Mutating an antibody Fv against TsaE

The target is the tRNA threonylcarbamoyladenosine biosynthesis protein TsaE from Gammaproteobacteria.

Target sequence, whose residues carry no prefix: MKHEACLKNEGETIRFGMILGESLLGGGRVYIKGSLGAGKTTLCRGVLRTFGFFGAVKSPTFTLIEPYELSSGTIYHFDLYRLTDPDELEYIGLDEYFQHGNLCLVEWPEQAGQKLPAADLEIELILKEKARRIILKPKSSKGEDICNSALNSWLKNRRHSERKTFCEYEES

Starting Fv, with heavy (H:) and light (L:) chains each numbered sequentially: VH: QVQLVQSGAEVKKPGASVKVSCKAFGYTFTSYFLHWVRQAPGQGLEWVGWISTNKGKAKYAQKFQGRVTMTRDTSISTAYMELSRLRSDDTAVYYCARLKRRPGRIFIDVWGQGTMVTVSS VL: DIQMTQSPSSVSASVGDRVTIACRASQDIRLRLNWYQQRPGKAPQLLIYAASNLESGVPSRFSGSGSGTDFTLTINSLQPEDFATYYCQQAIGINATFGGGTKLEIK

Co-folded model of the target and the binder:
């Protein structure tokens, strides 16, 4: 069974992120791939809402990392899009962010080459006109638990008629 | 307790080279990057470059490219900055300084005492 | 390159005064701004990191504020040891860039 869902609009991307965040309350390493505008930051905004952050969430493209030290947990949001020198990651002390219990949300993880530790969960967002196809790729036993919990909760919260609407329509 | 101790003052003629040392005490030398920053008399702070003490790789400010070399010897916890083809406007106090890292927070927490380099004919 | 502009370049003040020093970045650096104090003839010392966090041992009369491009260092009730030069420094990239400094002189 493929670990995937269809996100009809921005609201569904945020809602999926909120559901994913429930499975991430114990921390984890989540690497998020997708083209520019695929909804990576929107997904992260949903996760951060579950942790209790309701302010504006902008991708830290220029800063590389934005910390969120919340009562519910510590989240580090990375955007590696502009990374051209992997020594920037060493300079900022990359290993300190990936300690146990922290949640690391990494946009553009491919820019780091082999400098990132192994993920728990890889996510790919694929543009489908106004919708998004989200693919979850667990990379550890923790990642499998996160993935299964999030997808089960997503399916429970869907009306039967909504489950396959846009992504199936756009496949032809 | 944590300290950076630099070599003594130097007087040089134009065209010569200078090599300033910076010895670390009270911490694991290879766990922290070191900056080099200079200050001409009566002037502000000017970044010269940094070195990864673990890997030995350095980055230099564009102004100093081709004239500065930063190295380190991990066996004696010492970093070096060598500046060649000295000019009178290289007269300055040269500081080494330790980069501290906390998540999302990067700063210089420890400075050496400085090394005065005077370039005069 | 990120340019850091400090103002004023110097200020005269008396013991007990409140002083405010400004630092402006040429682009959004979020909270990645540090402040250093340099007493005459001494090496600089860290005062404030990440815009508003006081380094251990720094008196509470010092405070930092701001985000994005505009930052402020405030000293409430100046003491004799506070007469020094103050530098801001951006901490967003791998190239450290300092402001031009603000010299605080006794009136």
């Amino acid at each position: 069974m493929k670990h995937e869902a269809c996100l009809k609009n921005e609201g569904e991307t945020i809602r999926f992120g909120m559901i994913l965040g429930e499975s991430l309350l114990g921390g984890g390493r989540v690497y998020i791939k997708g083209s520019l505008g695929a909804g990576k930051t929107t997904l992260c905004r949903g996760v951060l809402r579950t942790f209790g952050f309701f302010g504006a969430v902008k991708s830290p493209t220029f800063t590389l990392i934005e910390p969120y030290e919340l009562s519910s947990g510590t989240i580090y949001h990375f955007d590696l899009y502009r990374l051209t020198d992997p020594d920037e990651l060493e300079y900022i002390g990359l290993d300190e962010y990936f300690q146990h219990g922290n949640l690391c949300l990494v946009e553009w993880p491919e820019q780091a080459g082999q400098k990132l530790p192994a993920a728990d969960l890889e996510i790919e967002l694929i543009l489908k006109e106004k919708a998004r196809r989200i693919i979850l790729k667990p990379k550890s036993s923790k990642g499998e638990d996160i993935c299964n919990s999030a997808l089960n909760s997503w399916l429970k919260n869907r009306r039967h008629s909504e489950r396959k609407t846009f992504c199936e329509y756009e496949e032809s | 307790q944590v300290q950076l101790v630099q070599s003594g003052a130097e007087v040089k003629k134009p065209g010569a080279s200078v090599k300033v040392s910076c010895k670390a005490f009270g911490y694991t030398f290879t766990s922290y990057f070191l900056h080099w920053v200079r200050q001409a008399p009566g002037q502000g702070l000017e970044w010269v470059g940094w070195i990864s003490t673990n890997k030995g790789k350095a980055k230099y400010a564009q102004k100093f490219q081709g004239r500065v070399t930063m190295t380190r010897d991990t066996s004696i916890s010492t970093a070096y900055m060598e500046l060649s083809r000295l000019r009178s406007d290289d007269t300055a106090v040269y500081y080494c300084a330790r980069l501290k890292r906390r998540p999302g927070r990067i700063f210089i927490d420890v400075w050496g005492q400085g090394t005065m380099v005077t370039v005069s004919s | 390159d990120i340019q850091m502009t400090q103002s004023p370049s110097s200020v005269s003040a008396s013991v007990g005064d409140r002083v405010t020093i400004a630092c402006r970045a040429s682009q959004d650096i979020r909270l990645r701004l540090n402040w250093y104090q340099q007493r005459p003839g001494k090496a600089p010392q860290l005062l404030i990191y990440a815009a508003s966090n006081l380094e251990s041992g720094v008196p509470s009369r010092f405070s930092g504020s701001g985000s994005g491009t505009d930052f402020t260092l405030t000293i409430n009730s100046l003491q004799p040891e506070d007469f020094a030069t103050y530098y801001c420094q951006q901490a967003i990239g791998i190239n450290a860039t300092f402001g031009g400094g603000t010299k605080l002189e006794i009136k």

All structures and changes in binding here come from prediction, not measurement.

Q: L:I94, in CDR-L3, rests against target E88 and Y91. Is predicted binding increased, decreased or unchanged by L:I94→T?

A: Essentially unchanged, so the starting Fv remains the working design. Threonine reaches the same two residues, suggesting that a fully hydrophobic side chain is unnecessary here.

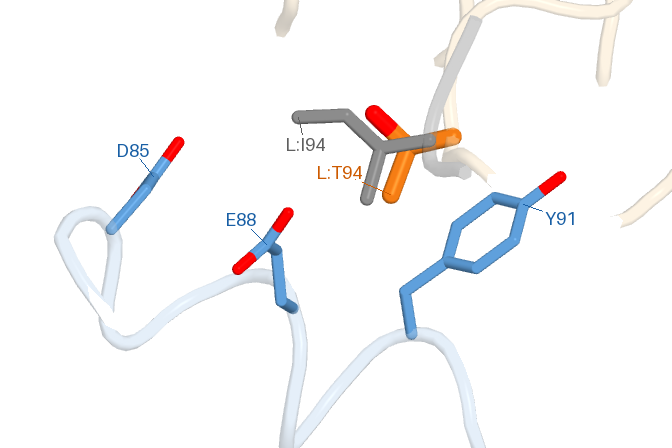
L:I94→T beside D85, E88 and Y91, with the old side chain gray, the new one orange and target residues blue. These views use one predicted model apiece and draw its polar contacts as dashes; the description keeps to bonds found in a majority of the models.

Q: H:F33 in CDR-H1 contacts E90 and Y91, and the backbone of H:G104 in CDR-H3 hydrogen-bonds to Y97. In CDR-L1, L:D28 has no stable contact, while L:R32 lies against T63 and hydrogen-bonds to the T63 and I65 backbone. Can H:F33→L + H:G104→N + L:D28→S + L:R32→Y be regarded as beneficial?

A: No, the set is predicted to be detrimental and is dropped. Leucine keeps only Y91, asparagine touches P67 instead of Y97, serine stays uninvolved, and tyrosine only leans on T63. The lost hydrogen bonds may be responsible, but the four effects cannot be separated here.

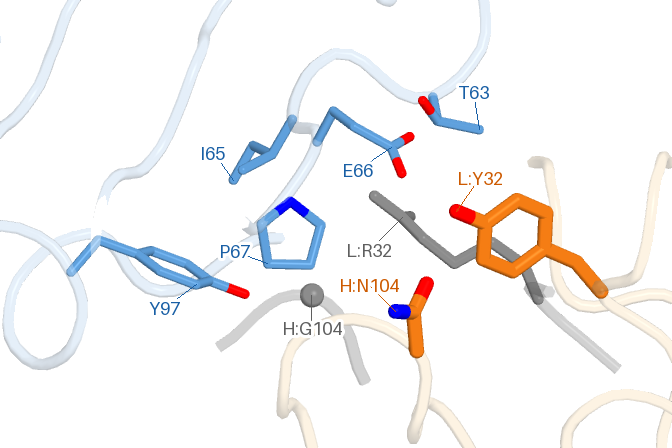
L:R32→Y and H:G104→N with target T63, I65, E66, P67 and Y97.

Q: L:R30, in CDR-L1, hydrogen-bonds to the S59 backbone, touches T63 and forms a salt bridge with E66. Is the L:R30→H variant expected to bind more tightly than the working design?

A: No, about as tightly, and arginine stays. Histidine retains only the T63 contact, so arginine's polar interactions may add little net benefit, as often happens where water competes for them.

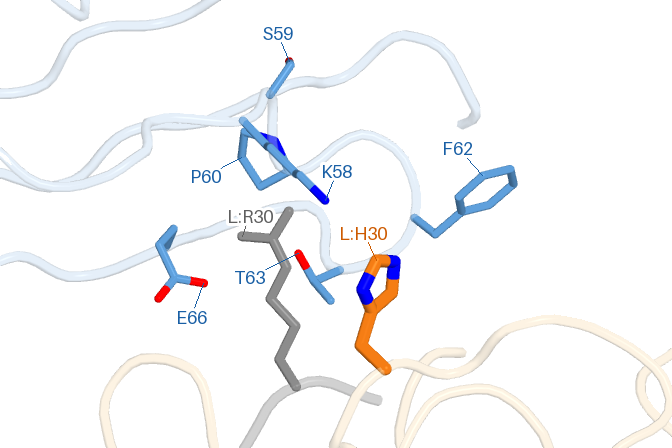
L:R30→H with target K58, S59, P60, F62, T63 and E66.

Q: L:I94 still sits against E88 and Y91. How would you classify the effect of L:I94→L on binding?

A: Predicted binding is about the same, and the mutation is not kept. Leucine adds target L64 to those contacts, while H:K55 loses its salt bridge to E90 and L:R30 leaves T63. Gains and losses may cancel.

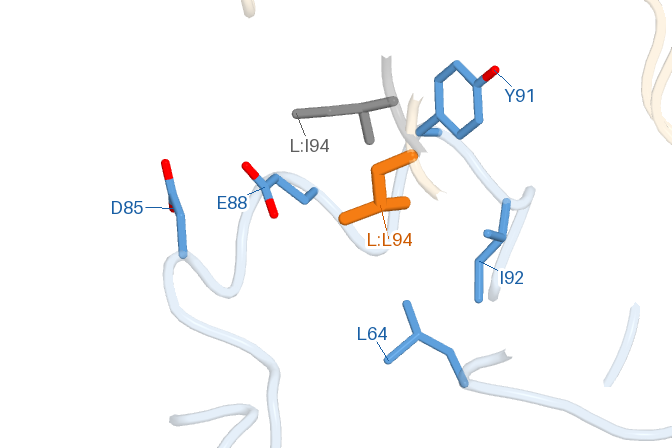
L:I94→L with target L64, D85, E88, Y91 and I92.

Q: H:R105, in CDR-H3, forms a salt bridge with E69. Does H:R105→K benefit engagement of the target?

A: Yes, it is predicted to help, and it enters the working design. Lysine keeps the positive charge but has no consistent partner in this model. H:R101 also loses its hydrogen bond to the E90 backbone, and H:P103 its contact with Y97. The contacts do not explain the gain.

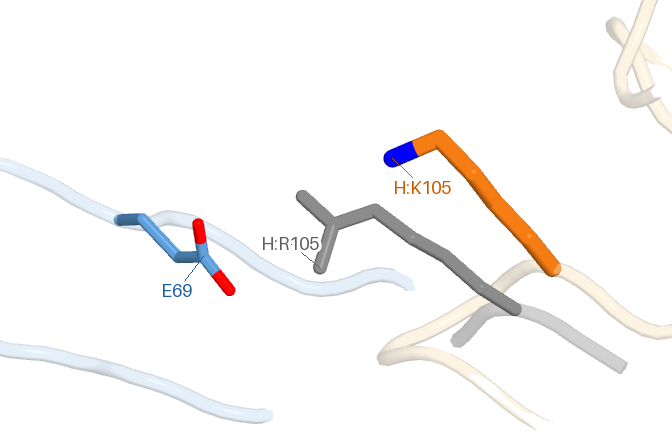
H:R105→K with target E69.

Q: L:R32 touches T63 and hydrogen-bonds to the backbone of T63 and I65. Does L:R32→Y alone give tighter modelled binding than the working design?

A: No, weaker, so it is set aside. The ring stays against T63, but both hydrogen bonds disappear, as does the one from L:R30 to S59. In these surroundings, flexible arginine with its several donors probably reaches the target backbone more easily.

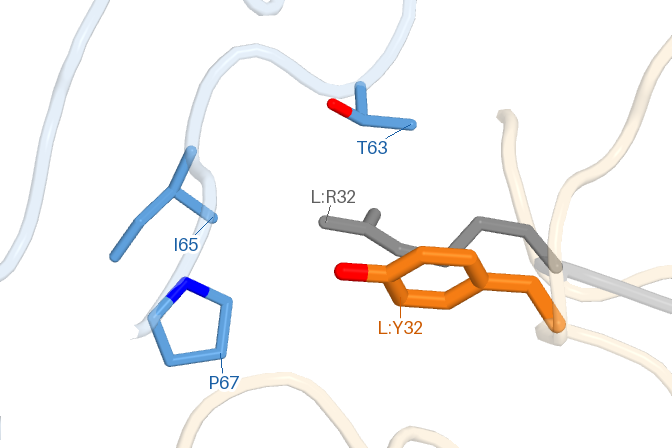
L:R32→Y with target T63, I65 and P67.

Q: H:S52 in CDR-H2 hydrogen-bonds to E90, and L:R32 holds the T63 and I65 backbone. In CDR-L3, L:I92 contacts F62 and T63, and L:I94 contacts E88 and Y91. Does H:S52→N + L:R32→Y + L:I92→V + L:I94→T leave binding increased, decreased or unchanged?

A: Increased, by prediction, and all four join the working design. Asparagine, valine and threonine preserve their predecessors' contacts, while tyrosine touches T63 and now hydrogen-bonds to the I65 backbone. The E90 and Y97 contacts of H:R101 and H:P103 return. Smaller CDR-L3 side chains may let the ring settle better, though no single mutation can take the credit.

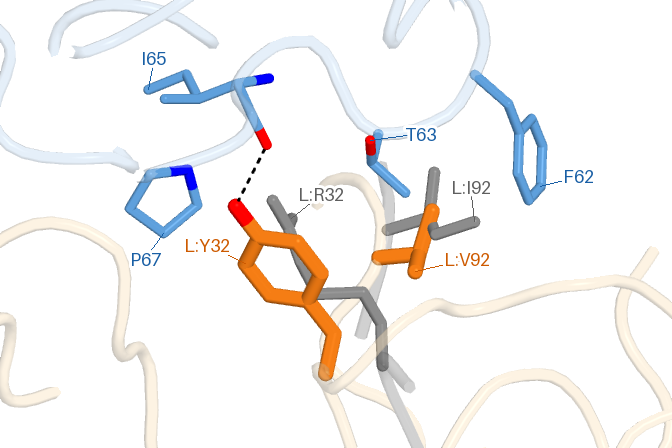
L:I92→V and L:R32→Y with target F62, T63, I65 and P67.

Q: H:L99, in CDR-H3, lies against Y91 on a target helix. Can H:L99→Y be considered beneficial?

A: No, it is predicted to be strongly detrimental, and leucine stays. Tyrosine still meets Y91, but H:G104 loses its hydrogen bond to Y97 and H:I106 its contact with target I92. The larger ring probably displaces the loop, and new salt bridges to E88 and E96 elsewhere do not compensate.

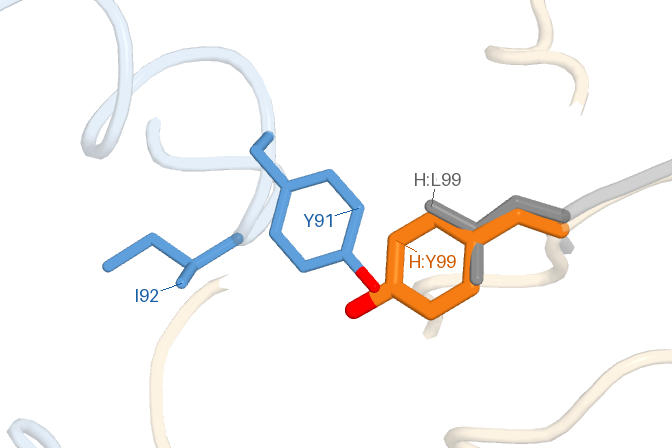
H:L99→Y with target Y91 and I92.

Q: L:A91, in CDR-L3, makes no lasting contact with the target. Does the L:A91→S variant bind more tightly than the working design?

A: No, its computed binding is similar, and alanine stays. The added hydroxyl finds no partner on the target, which likely explains the indifference.

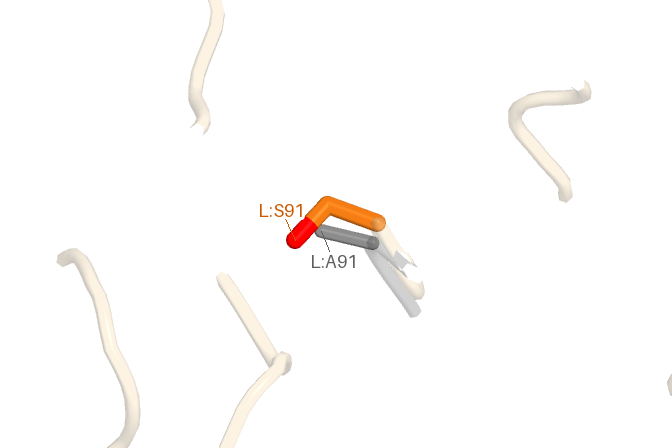
L:A91→S, with no target residue near enough to draw.

Q: L:N95, also in CDR-L3, lacks a regular target partner. Does L:N95→Q raise binding, lower it or leave it alone?

A: Predicted binding hardly moves, so asparagine is retained. The extra methylene apparently brings the amide no useful reach, since glutamine also makes no stable contact.

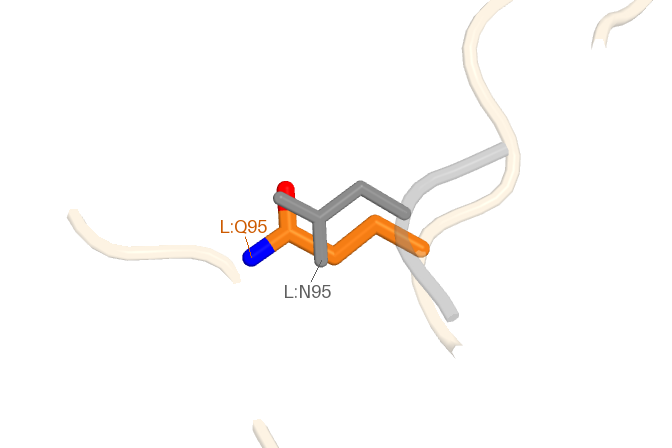
L:N95→Q, with no target residue within drawing range.

Q: L:L31, in CDR-L1, has no persistent target contact. Is L:L31→R beneficial for engagement?

A: Yes, predicted binding improves, and this becomes the working design. Arginine makes no persistent contact either, and neighboring L:R30 packs less closely with E66, so direct contacts offer no explanation. Longer-range attraction to this acidic site, or replacing an exposed hydrophobic group, might contribute.

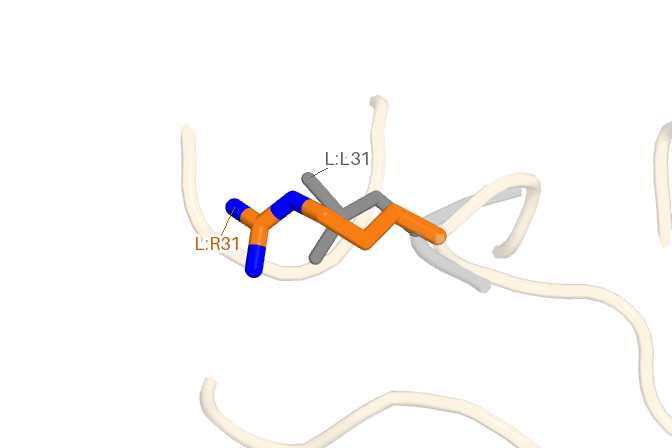
L:L31→R, with no target residue close enough to show.

Q: In CDR-H3, H:R102 grazes E96 and Y97, and H:I106 contacts target I92. L:Y32 touches T63 and bonds to the I65 backbone, while L:V92 meets F62 and T63. Does H:R102→G + H:I106→L + L:Y32→R + L:V92→L tighten binding?

A: No, this design is predicted to bind less tightly and is discarded. H:G102 only brushes the target, H:L106 adds Y91, and L:R32 regains both backbone bonds. However, L:L92 and framework residue L:I2 lose F62, and the bond from H:G104 to Y97 breaks. Poorer packing around F62 or a more flexible CDR-H3 could outweigh the gains, but neither is tested alone.

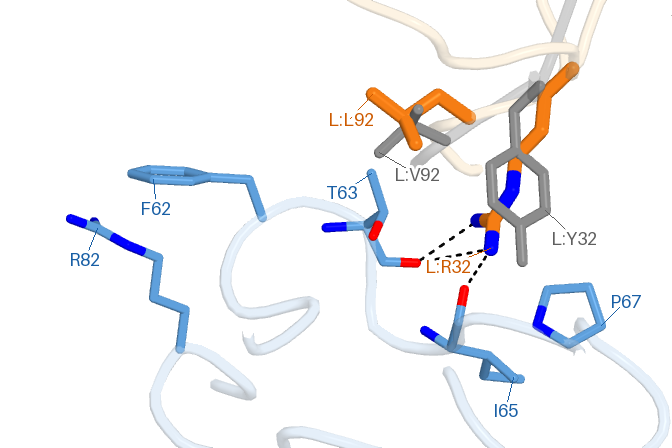
L:Y32→R and L:V92→L with target F62, T63, I65, P67 and R82.

Q: With L:R31 in place, L:N95 still has no stable target contact. How would you classify L:N95→Q in this background?

A: Again about neutral in the prediction, and not adopted. Glutamine remains unengaged, and renewed packing between L:R30 and E66 seems to matter little.

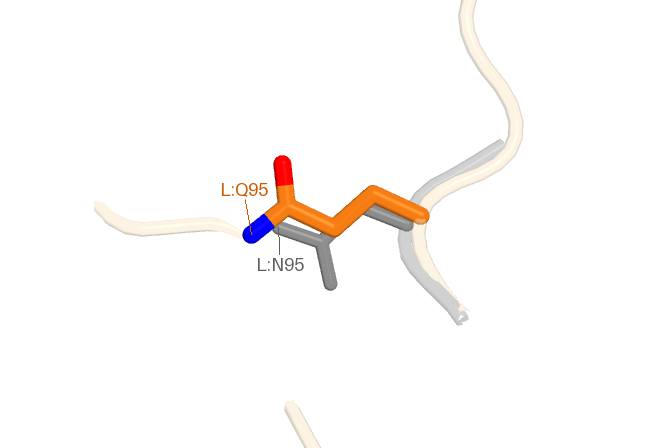
L:N95→Q, with no target residue near enough to appear.

Q: H:I108, in CDR-H3, does not consistently touch the target. Can H:I108→L be regarded as beneficial?

A: No, it is predicted to be inconsequential, and isoleucine stays. Leucine likewise finds no target partner. A salt bridge from H:K105 to E69, present in the working design's model, disappears, which suggests that this pairing is dispensable.

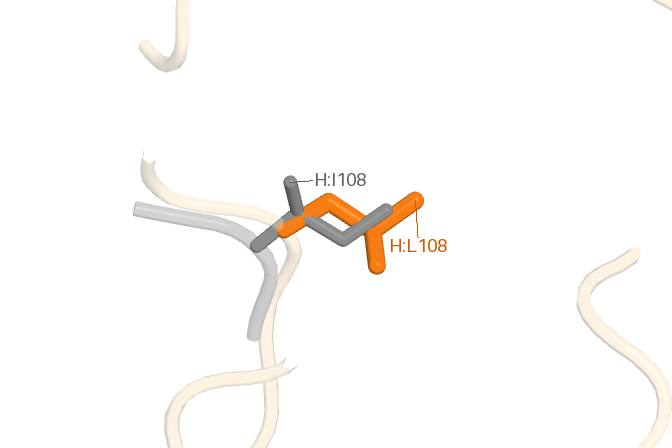
H:I108→L, with no target residue close enough to draw.

The best design carries H:S52→N + H:R105→K + L:L31→R + L:R32→Y + L:I92→V + L:I94→T. It is predicted to bind far better than the starting Fv, and its interface is modelled with confidence.

Its sequence: VH: QVQLVQSGAEVKKPGASVKVSCKAFGYTFTSYFLHWVRQAPGQGLEWVGWINTNKGKAKYAQKFQGRVTMTRDTSISTAYMELSRLRSDDTAVYYCARLKRRPGKIFIDVWGQGTMVTVSS VL: DIQMTQSPSSVSASVGDRVTIACRASQDIRRYLNWYQQRPGKAPQLLIYAASNLESGVPSRFSGSGSGTDFTLTINSLQPEDFATYYCQQAVGTNATFGGGTKLEIK

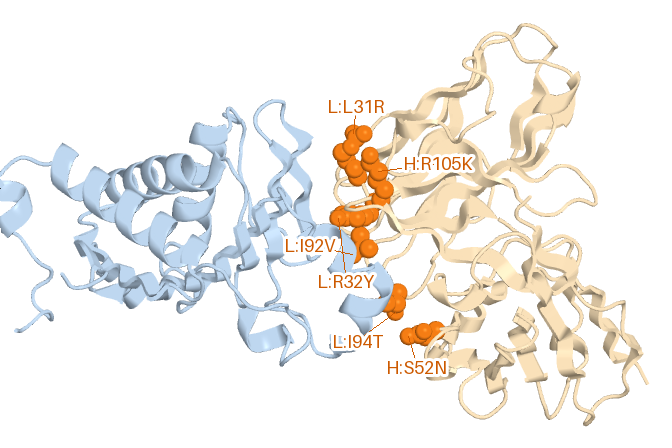
The whole final complex, with the target pale blue, the binder pale orange and side chains that differ from the start as orange spheres.

The predictions favor a binder that surrounds target Y91 with the rings of H:F33, H:H35 and H:W50 and a compact leucine at H:99, while L:94 accepts threonine, isoleucine or leucine. H:K55 and H:K57 offer positive charges to nearby E90 and D87. CDR-H3 extends the interface through H:R101 at the E90 backbone, H:I106 against I92, and H:P103 and H:G104 at Y97.

Around target F62 to I65, the models favor a side chain at L:32 that hydrogen-bonds to the backbone, with tyrosine preferred only in the combination that includes H:N52, L:V92 and L:T94. They also favor lysine at H:105 and arginine at L:31, for reasons the contacts leave open.

The predictions argue against a bulky tyrosine at H:99, tyrosine at L:32 on its own, and combinations that give up F62 packing or the hydrogen bond to Y97. They show little to gain from conservative swaps at L:91, L:95 or H:108.